Q: What is the target, and what is meant to bind it?

A: The target is a type VI secretion protein, or possibly one domain of it. The binder is a nanobody, a single antibody domain whose framework carries the loops CDR1, CDR2 and CDR3.

Q: Here is the target sequence: MKCLLMPFLALIVSGAYAQTLPDLTSFSEQQIFENWVQNRCIGKIADSKSLKDDAIASAAAWLEASNQPAGNFETADKVIDNLLNEKPGGNAPVGYQVLKCSLIANSDAIRSLGVQK

And here is the starting nanobody: QVQLQESGGGLVQPGGSLRLSCAASGFTFSDYPNYWVRQAPEKGLEWVSTISPGGDSEYYKDSVKGRFTVSRDNAKNTLYLQMNSLKPEDAAQYYCATWADYDGIDSYYRGQGTQVTVSS

Structure prediction before any mutation:
């Protein structure tokens, strides 16, 4: 009498693993600040009204999630303007303005902000 | 030129009320969120309240929730802050502010401010 060993097909239950986006308040204050800078920068460079409006609303949401002093955001806004006027001196490609906004948000000038004297 | 002009500040006793106004001109006010910020002596600027462009979403700093109400009248290009149950710690210079794009110039604008004094 032979016992037939049948392979059991493992069913993957996929319905319990729907990926959700993180809550805005789960980010560190520094991450919130950098994300604000990125969205604010995109709002300055956007050519389409729909992208500009989305970037404006997105920046406002990051600001609302932040507990940093308002002066840090005012200073950062001026830093964004100054860096947007910089000609690419390094390896940053000319004409990739969304990339430039990511570089600005991750710059030493922006990362050193966040402490009001 | 973008301009923001605050008014309605003054001296009030603790528990009193004030209504601040901010008249906006030189940009399409209804396209932008607007902000109330304040600065107490020897302190940095702090966000008090935010209102969406349509006026349908409002945000408040925890210390003012339930006491302050932000509103806007887009037909009159005016932002308001109703301040009730005022406390000594609410005494500050109050400003309205926005990040706005006008005529290709995208910048931060803040008015001159209006003083709120709460006497004990």
């Amino acid at each position: 009498m032979k016992c037939l060993l049948m392979p059991f097909l493992a069913l993957i239950v996929s319905g319990a693993y729907a990926q959700t986006l993180p809550d805005l308040t789960s980010f560190s204050e520094q991450q919130i600040f950098e994300n604000w800078v990125q969205n604010r920068c995109i709002g300055k460079i956007a050519d389409s009204k729909s992208l500009k409006d989305d970037a404006i609303a997105s920046a406002a949401a990051w600001l609302e999630a932040s507990n940093q002093p308002a002066g840090n955001f005012e200073t950062a806004d001026k830093v964004i303007d100054n860096l947007l006027n910089e000609k690419p001196g390094g390896n940053a490609p000319v004409g990739y303005q969304v990339l430039k906004c990511s570089l600005i948000a991750n710059s030493d000038a922006i990362r050193s902000l966040g402490v009001q004297k | 030129q973008v301009q923001l002009q605050e008014s309605g500040g003054g001296l009030v006793q603790p528990g009193g009320s004030l209504r601040l106004s901010c008249a906006a001109s030189g940009f399409t006010f209804s396209d932008y969120p607007n902000y109330w910020v304040r600065q107490a002596p020897e302190k940095g600027l702090e966000w008090v309240s935010t209102i969406s462009p349509g006026g349908d979403s409002e945000y408040y700093k925890d210390s003012v929730k339930g006491r302050f109400t932000v509103s806007r009248d887009n037909a009159k290009n005016t932002l308001y802050l109703q301040m009730n149950s005022l406390k000594p710690e609410d005494a500050a210079q109050y400003y309205c502010a926005t990040w706005a794009d006008y005529d290709g110039i995208d910048s931060y604008y803040r008015g001159q401010g209006t003083q709120v004094t709460v006497s004990s």

Where do they meet?

A: At a mostly helical site. The target offers nonpolar side chains such as W36, I56, A60, L63 and F73, positive charges at R40, K44, K49 and K52, and negative charges at E64, E74, D77 and D81. Numbering runs sequentially along each chain and follows no antibody scheme. All structures and binding changes here are computed from modelled interfaces, and none is measured.

Q: Each variant makes one replacement in the incumbent, the best nanobody so far. Is T50V, in CDR2, likely to strengthen binding?

A: No, it is predicted to weaken it. T50 rests against the target's E64, whereas the valine variant cannot be placed on the target with confidence. Valine is about the size of threonine but has a methyl in place of the hydroxyl, so some polarity may be useful beside that acidic residue.

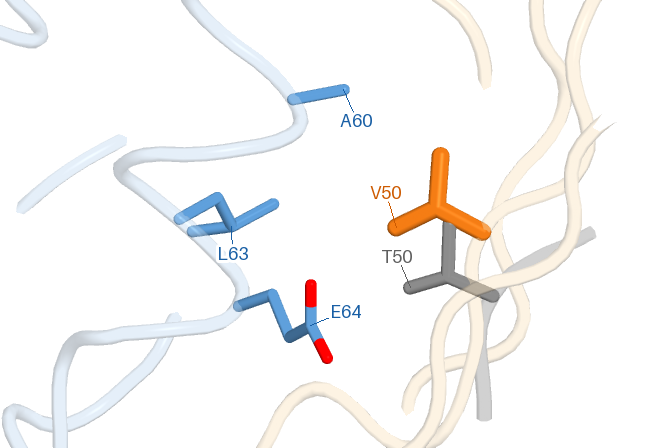
T50V near target residues A60, L63 and E64, with the old side chain in gray, the new one in orange and the target's residues in blue. These views use one predicted model apiece and draw its polar contacts as dashes; some don't hold up in repeat predictions, and the text doesn't count them.

Q: Does S107W, in CDR3, strengthen the nanobody's hold?

A: No, predicted binding gets far weaker. S107 only grazes the target's R40 and D77, and with tryptophan no reliable arrangement of the complex emerges. Serine has little contact to lose, which suggests that the trouble lies in accommodating a large, rigid ring.

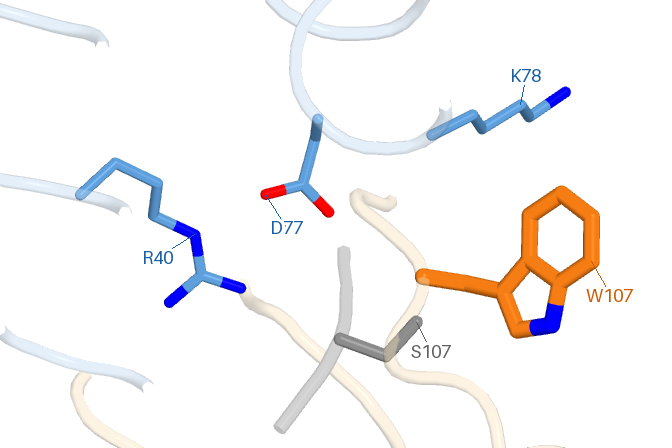
S107W beside target residues R40, D77 and K78.

Q: What happens to affinity when Y35L is introduced into CDR1?

A: Computed affinity falls sharply. Y35 lies against the target's L63, and the leucine variant has no dependable binding geometry. Leucine is a reasonable partner for another leucine in general, so hydrophobicity alone seems insufficient here. The reach or flat shape of tyrosine may matter.

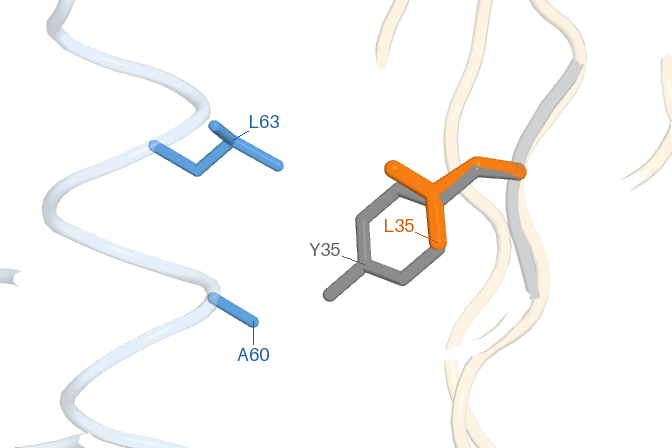
Y35L overlaid on the earlier design's pose, with target residues A60 and L63.

Q: Would a Y35E variant outcompete the incumbent?

A: No, it is expected to lose by a wide margin. Again the contact between Y35 and the target's L63 gives way to an uncertain complex. Glutamate removes the ring, as leucine does, and also brings a charge that probably suits this nonpolar neighbor poorly.

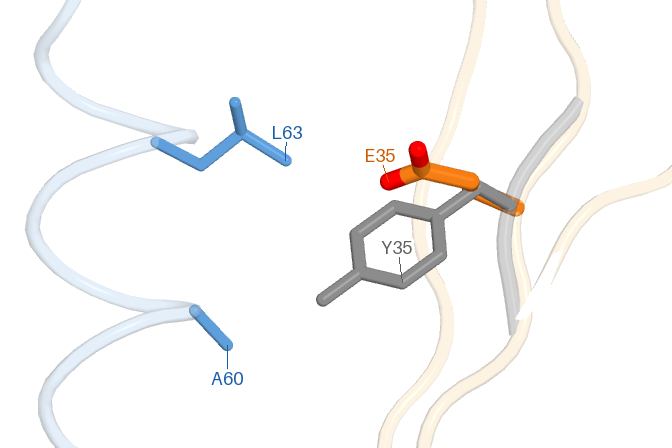
Y35E overlaid on the earlier design's pose, with target residues A60 and L63.

Q: Suppose I say that D106W, in CDR3, would impair recognition. True?

A: True, and severely, according to the prediction. D106 forms salt bridges with the target's R40 and K52, and it also leans on the target's K44 and hydrogen-bonds to it through backbone. With tryptophan, the nanobody's placement becomes unreliable. A small acid suits this basic patch, and a bulky neutral ring cannot supply the same charge pairing.

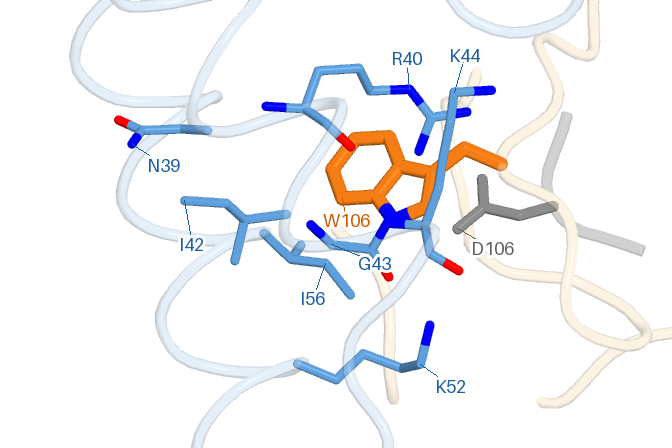
D106W overlaid on the earlier design's pose, with target residues including R40, K44 and K52.

Q: Take the claim that W99F, also in CDR3, makes a better binder than the incumbent. Agree or disagree?

A: Agree, it is predicted to bind far better, and it becomes the incumbent. W99 touches the target's W36, R40, L63, F73 and D77, while F99 keeps W36, R40 and D77. The smaller ring may fit more comfortably while remaining aromatic, though the contacts alone do not explain the gain. Touching more residues need not mean a better interface.

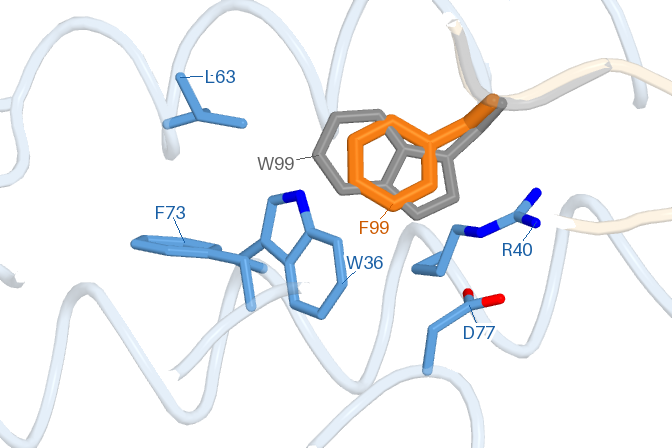
W99F among target residues W36, R40, L63, F73 and D77.

Q: With F99 in place, is N34M in CDR1 likely to strengthen binding?

A: Yes, the prediction improves, and the incumbent now carries both N34M and W99F. Neither asparagine nor methionine makes steady contact with the target, but the nanobody's F99 gains a contact with the target's L63. The effect is presumably indirect, with methionine perhaps improving the internal packing that supports the loops.

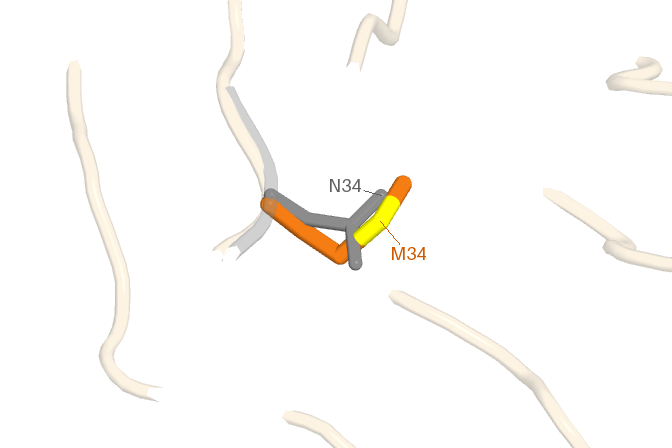
N34M in the nanobody, with no target residue close enough to be drawn.

Q: Does Y108H, in CDR3, tighten the hold on the target?

A: No, modelled binding gets weaker. Y108 sits against the target's E74 and hydrogen-bonds to it. Histidine does both and adds a backbone hydrogen bond to the target's D77, yet the nanobody's F99 loses touch with the target's L63. The smaller ring may seat the loop differently, at a cost the added bond does not repay.

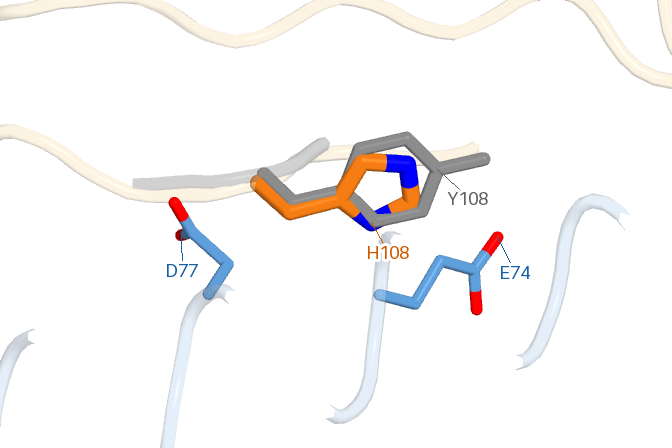
Y108H beside target residues E74 and D77.

Q: How does affinity respond to Y59L in CDR2?

A: It drops steeply in the prediction. In the incumbent, Y59 lies along the target's E64 and hydrogen-bonds to its backbone. Leucine still touches E64, but the bond is gone. Tyrosine's combination of a broad ring and a hydroxyl at its tip appears to be valuable here.

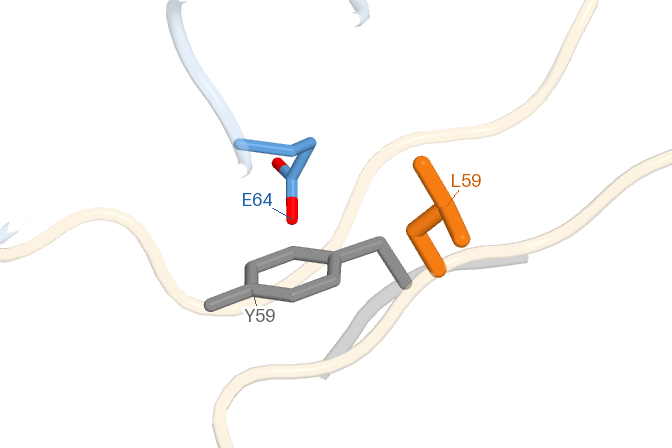
Y59L beside target residue E64.

Q: Would D103N, in CDR3, outcompete the incumbent?

A: Plausibly not; they are predicted to be evenly matched, so the incumbent stays. Neither side chain holds a lasting contact with the target. Removing the charge while keeping a similar shape seems to matter little where there is no steady partner for it.

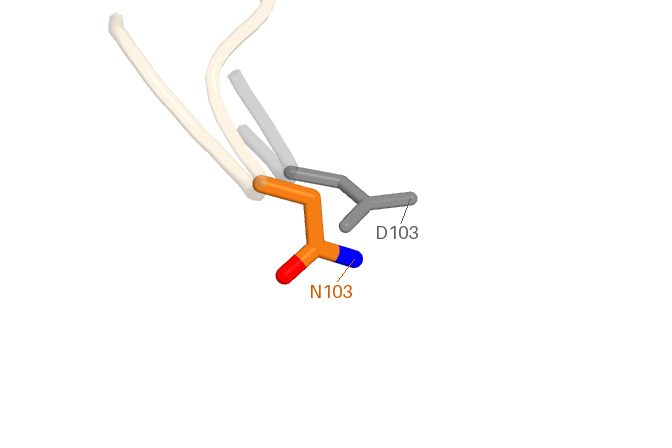
D103N in the nanobody, with no target residue near enough to be shown.

Q: Is it true that P33A, in CDR1, would impair recognition?

A: True, predicted recognition suffers badly. P33 nestles against the target's I56 and A60, and the alanine variant yields no trustworthy complex. Proline both offers a nonpolar ring and restricts the backbone, so alanine may give up packing and loop shape together.

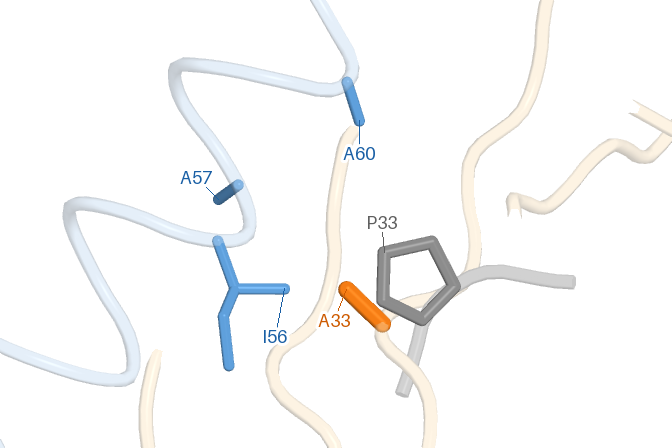
P33A near target residues I56, A57 and A60.

Q: Would you agree that D31Y, in the same loop, makes a better binder?

A: I disagree; the computed binding is about equal, and D31 stays. Its salt bridge with the target's K49 is exchanged for tyrosine packing against that same lysine. Lysine has a charged tip on a hydrocarbon stem, so one kind of contact may compensate for the other.

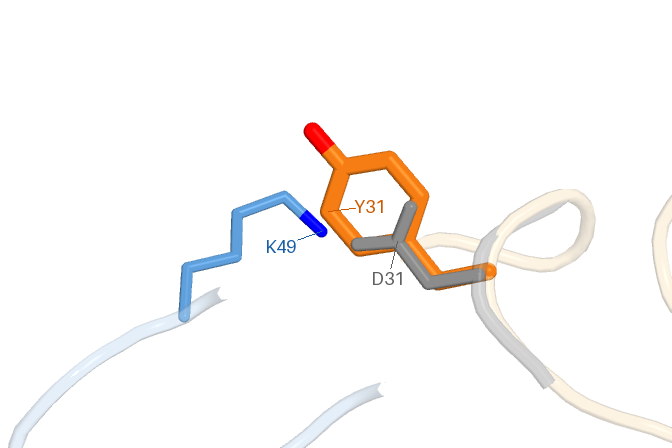
D31Y beside target residue K49.

Q: Back in CDR3, is F99E likely to strengthen binding?

A: No, it is expected to weaken it greatly. F99 contacts the target's W36, R40, L63 and D77, while the glutamate variant has no well-defined placement. An acid might seem a good partner for R40, but it would also face nonpolar W36 and L63 and acidic D77. This mixed surface appears to prefer a neutral ring.

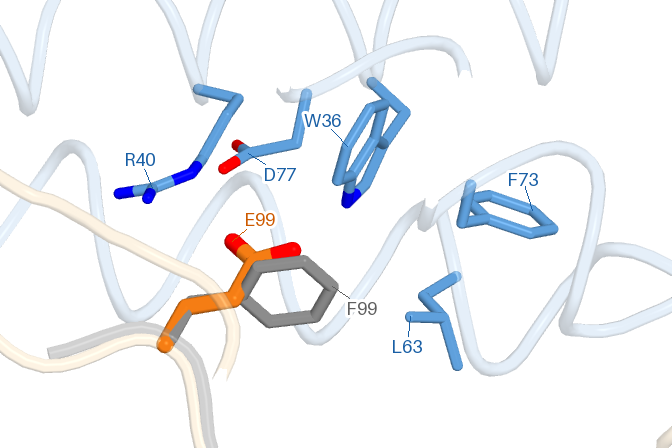
F99E overlaid on the earlier design's pose, with target residues W36, R40, L63, F73 and D77.

Q: Does Y108L give the nanobody a firmer grip?

A: No, the predicted grip loosens. Leucine still rests on the target's E74 but cannot make tyrosine's hydrogen bond, and the nanobody's F99 again parts from the target's L63. Histidine causes the same secondary loss, which suggests that position 108 influences how the rest of CDR3 sits.

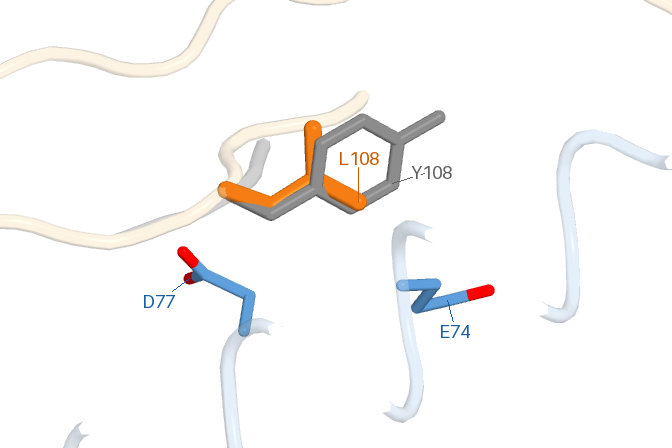
Y108L beside target residues E74 and D77.

Q: What happens to affinity with Y59Q in CDR2?

A: Modelled affinity falls, though less than with leucine. Glutamine keeps contact with the target's E64 and loses the hydrogen bond to its backbone. Its polarity may make it the more tolerable substitute, but a group able to hydrogen-bond must also be held in the right place.

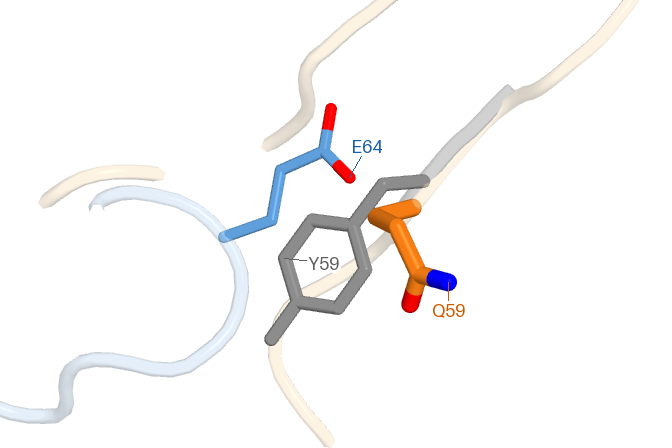
Y59Q beside target residue E64.

Q: Would the Y108V variant beat the incumbent to the target?

A: No, it is predicted to lose heavily. Tyrosine's packing and hydrogen bond with the target's E74 give way to a complex too uncertain to interpret. Valine is short and branches close to the backbone, so it may be unable to keep even the packing that histidine and leucine preserve.

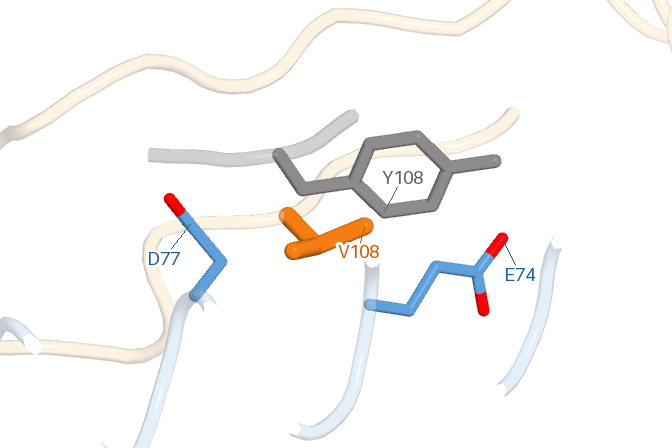
Y108V beside target residues E74 and D77.

Q: Suppose I say that F99N would impair recognition. True?

A: True, the computed loss is large. Phenylalanine fits against the target's W36, R40, L63 and D77, whereas asparagine leaves the binding geometry unresolved. As with glutamate, a smaller polar side chain probably cannot replace the ring's packing, so charge alone is unlikely to explain both losses.

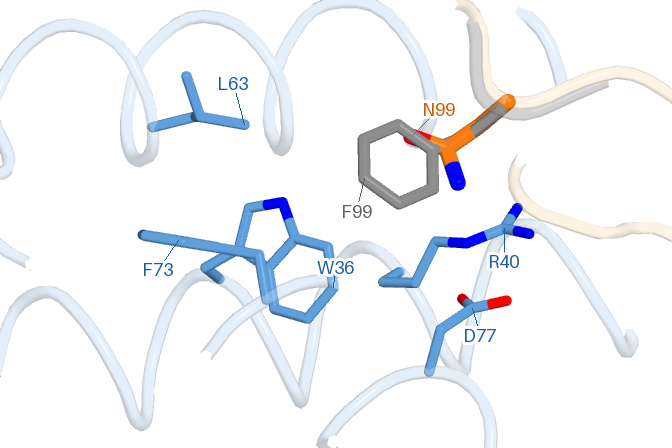
F99N overlaid on the earlier design's pose, with target residues W36, R40, L63, F73 and D77.

Q: Consider the claim that S107R, in CDR3, makes a better binder. Agree or disagree?

A: Disagree; predicted binding is about the same, and the incumbent stays. Serine brushes the target's R40 and D77. Arginine also reaches the target's D81, but all its contacts remain slight, with no salt bridge. Its flexibility may let it avoid the crowding that rigid tryptophan could cause here.

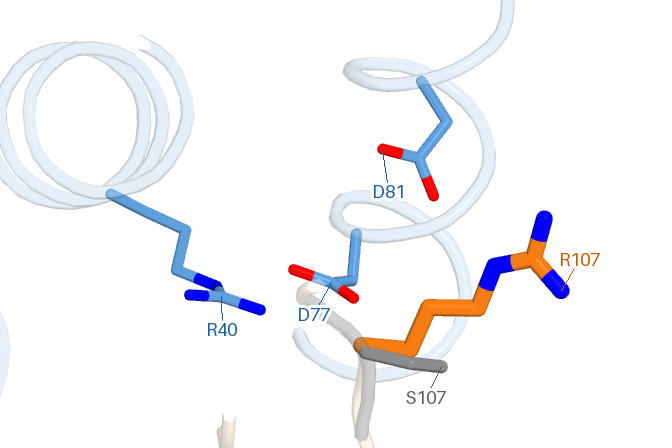
S107R near target residues R40, D77 and D81.

Q: Which design comes out best overall?

A: The nanobody carrying N34M and W99F. It is predicted to bind far better than the starting design, with moderate confidence in the modelled interface.

Its sequence is: QVQLQESGGGLVQPGGSLRLSCAASGFTFSDYPMYWVRQAPEKGLEWVSTISPGGDSEYYKDSVKGRFTVSRDNAKNTLYLQMNSLKPEDAAQYYCATFADYDGIDSYYRGQGTQVTVSS

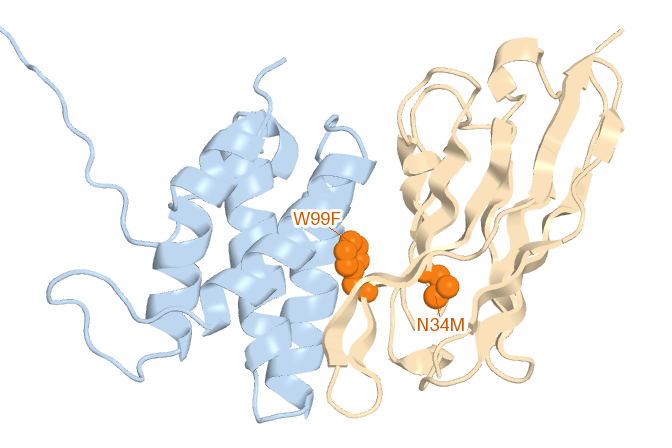
The whole final complex, with the target in pale blue, the nanobody in pale orange and the side chains from N34M and W99F as orange spheres.

Q: What does this target want from a binder?

A: The predictions favor a medium-sized aromatic ring at nanobody position 99, against the target's W36, R40, L63 and D77, and an acid at 106 to pair with the target's R40 and K52. They favor tyrosine at 35 against the target's L63, and at 59 and 108, where it both packs and hydrogen-bonds with the target's E64 and E74, respectively. Among the residues compared, proline is preferred at 33, threonine at 50 and methionine at 34, the last apparently as indirect support. The nanobody's framework also makes contact through L45, W47, K61 and R110, although no variant tests their importance.

Q: And what should a designer avoid?

A: The predictions disfavor polar side chains or the larger tryptophan at nanobody position 99, tryptophan at 106 or 107, alanine at 33, and smaller substitutes for the tyrosines at 35, 59 and 108. There is some freedom at 31, 103 and 107, where tyrosine, asparagine and arginine, respectively, leave expected binding about where it is.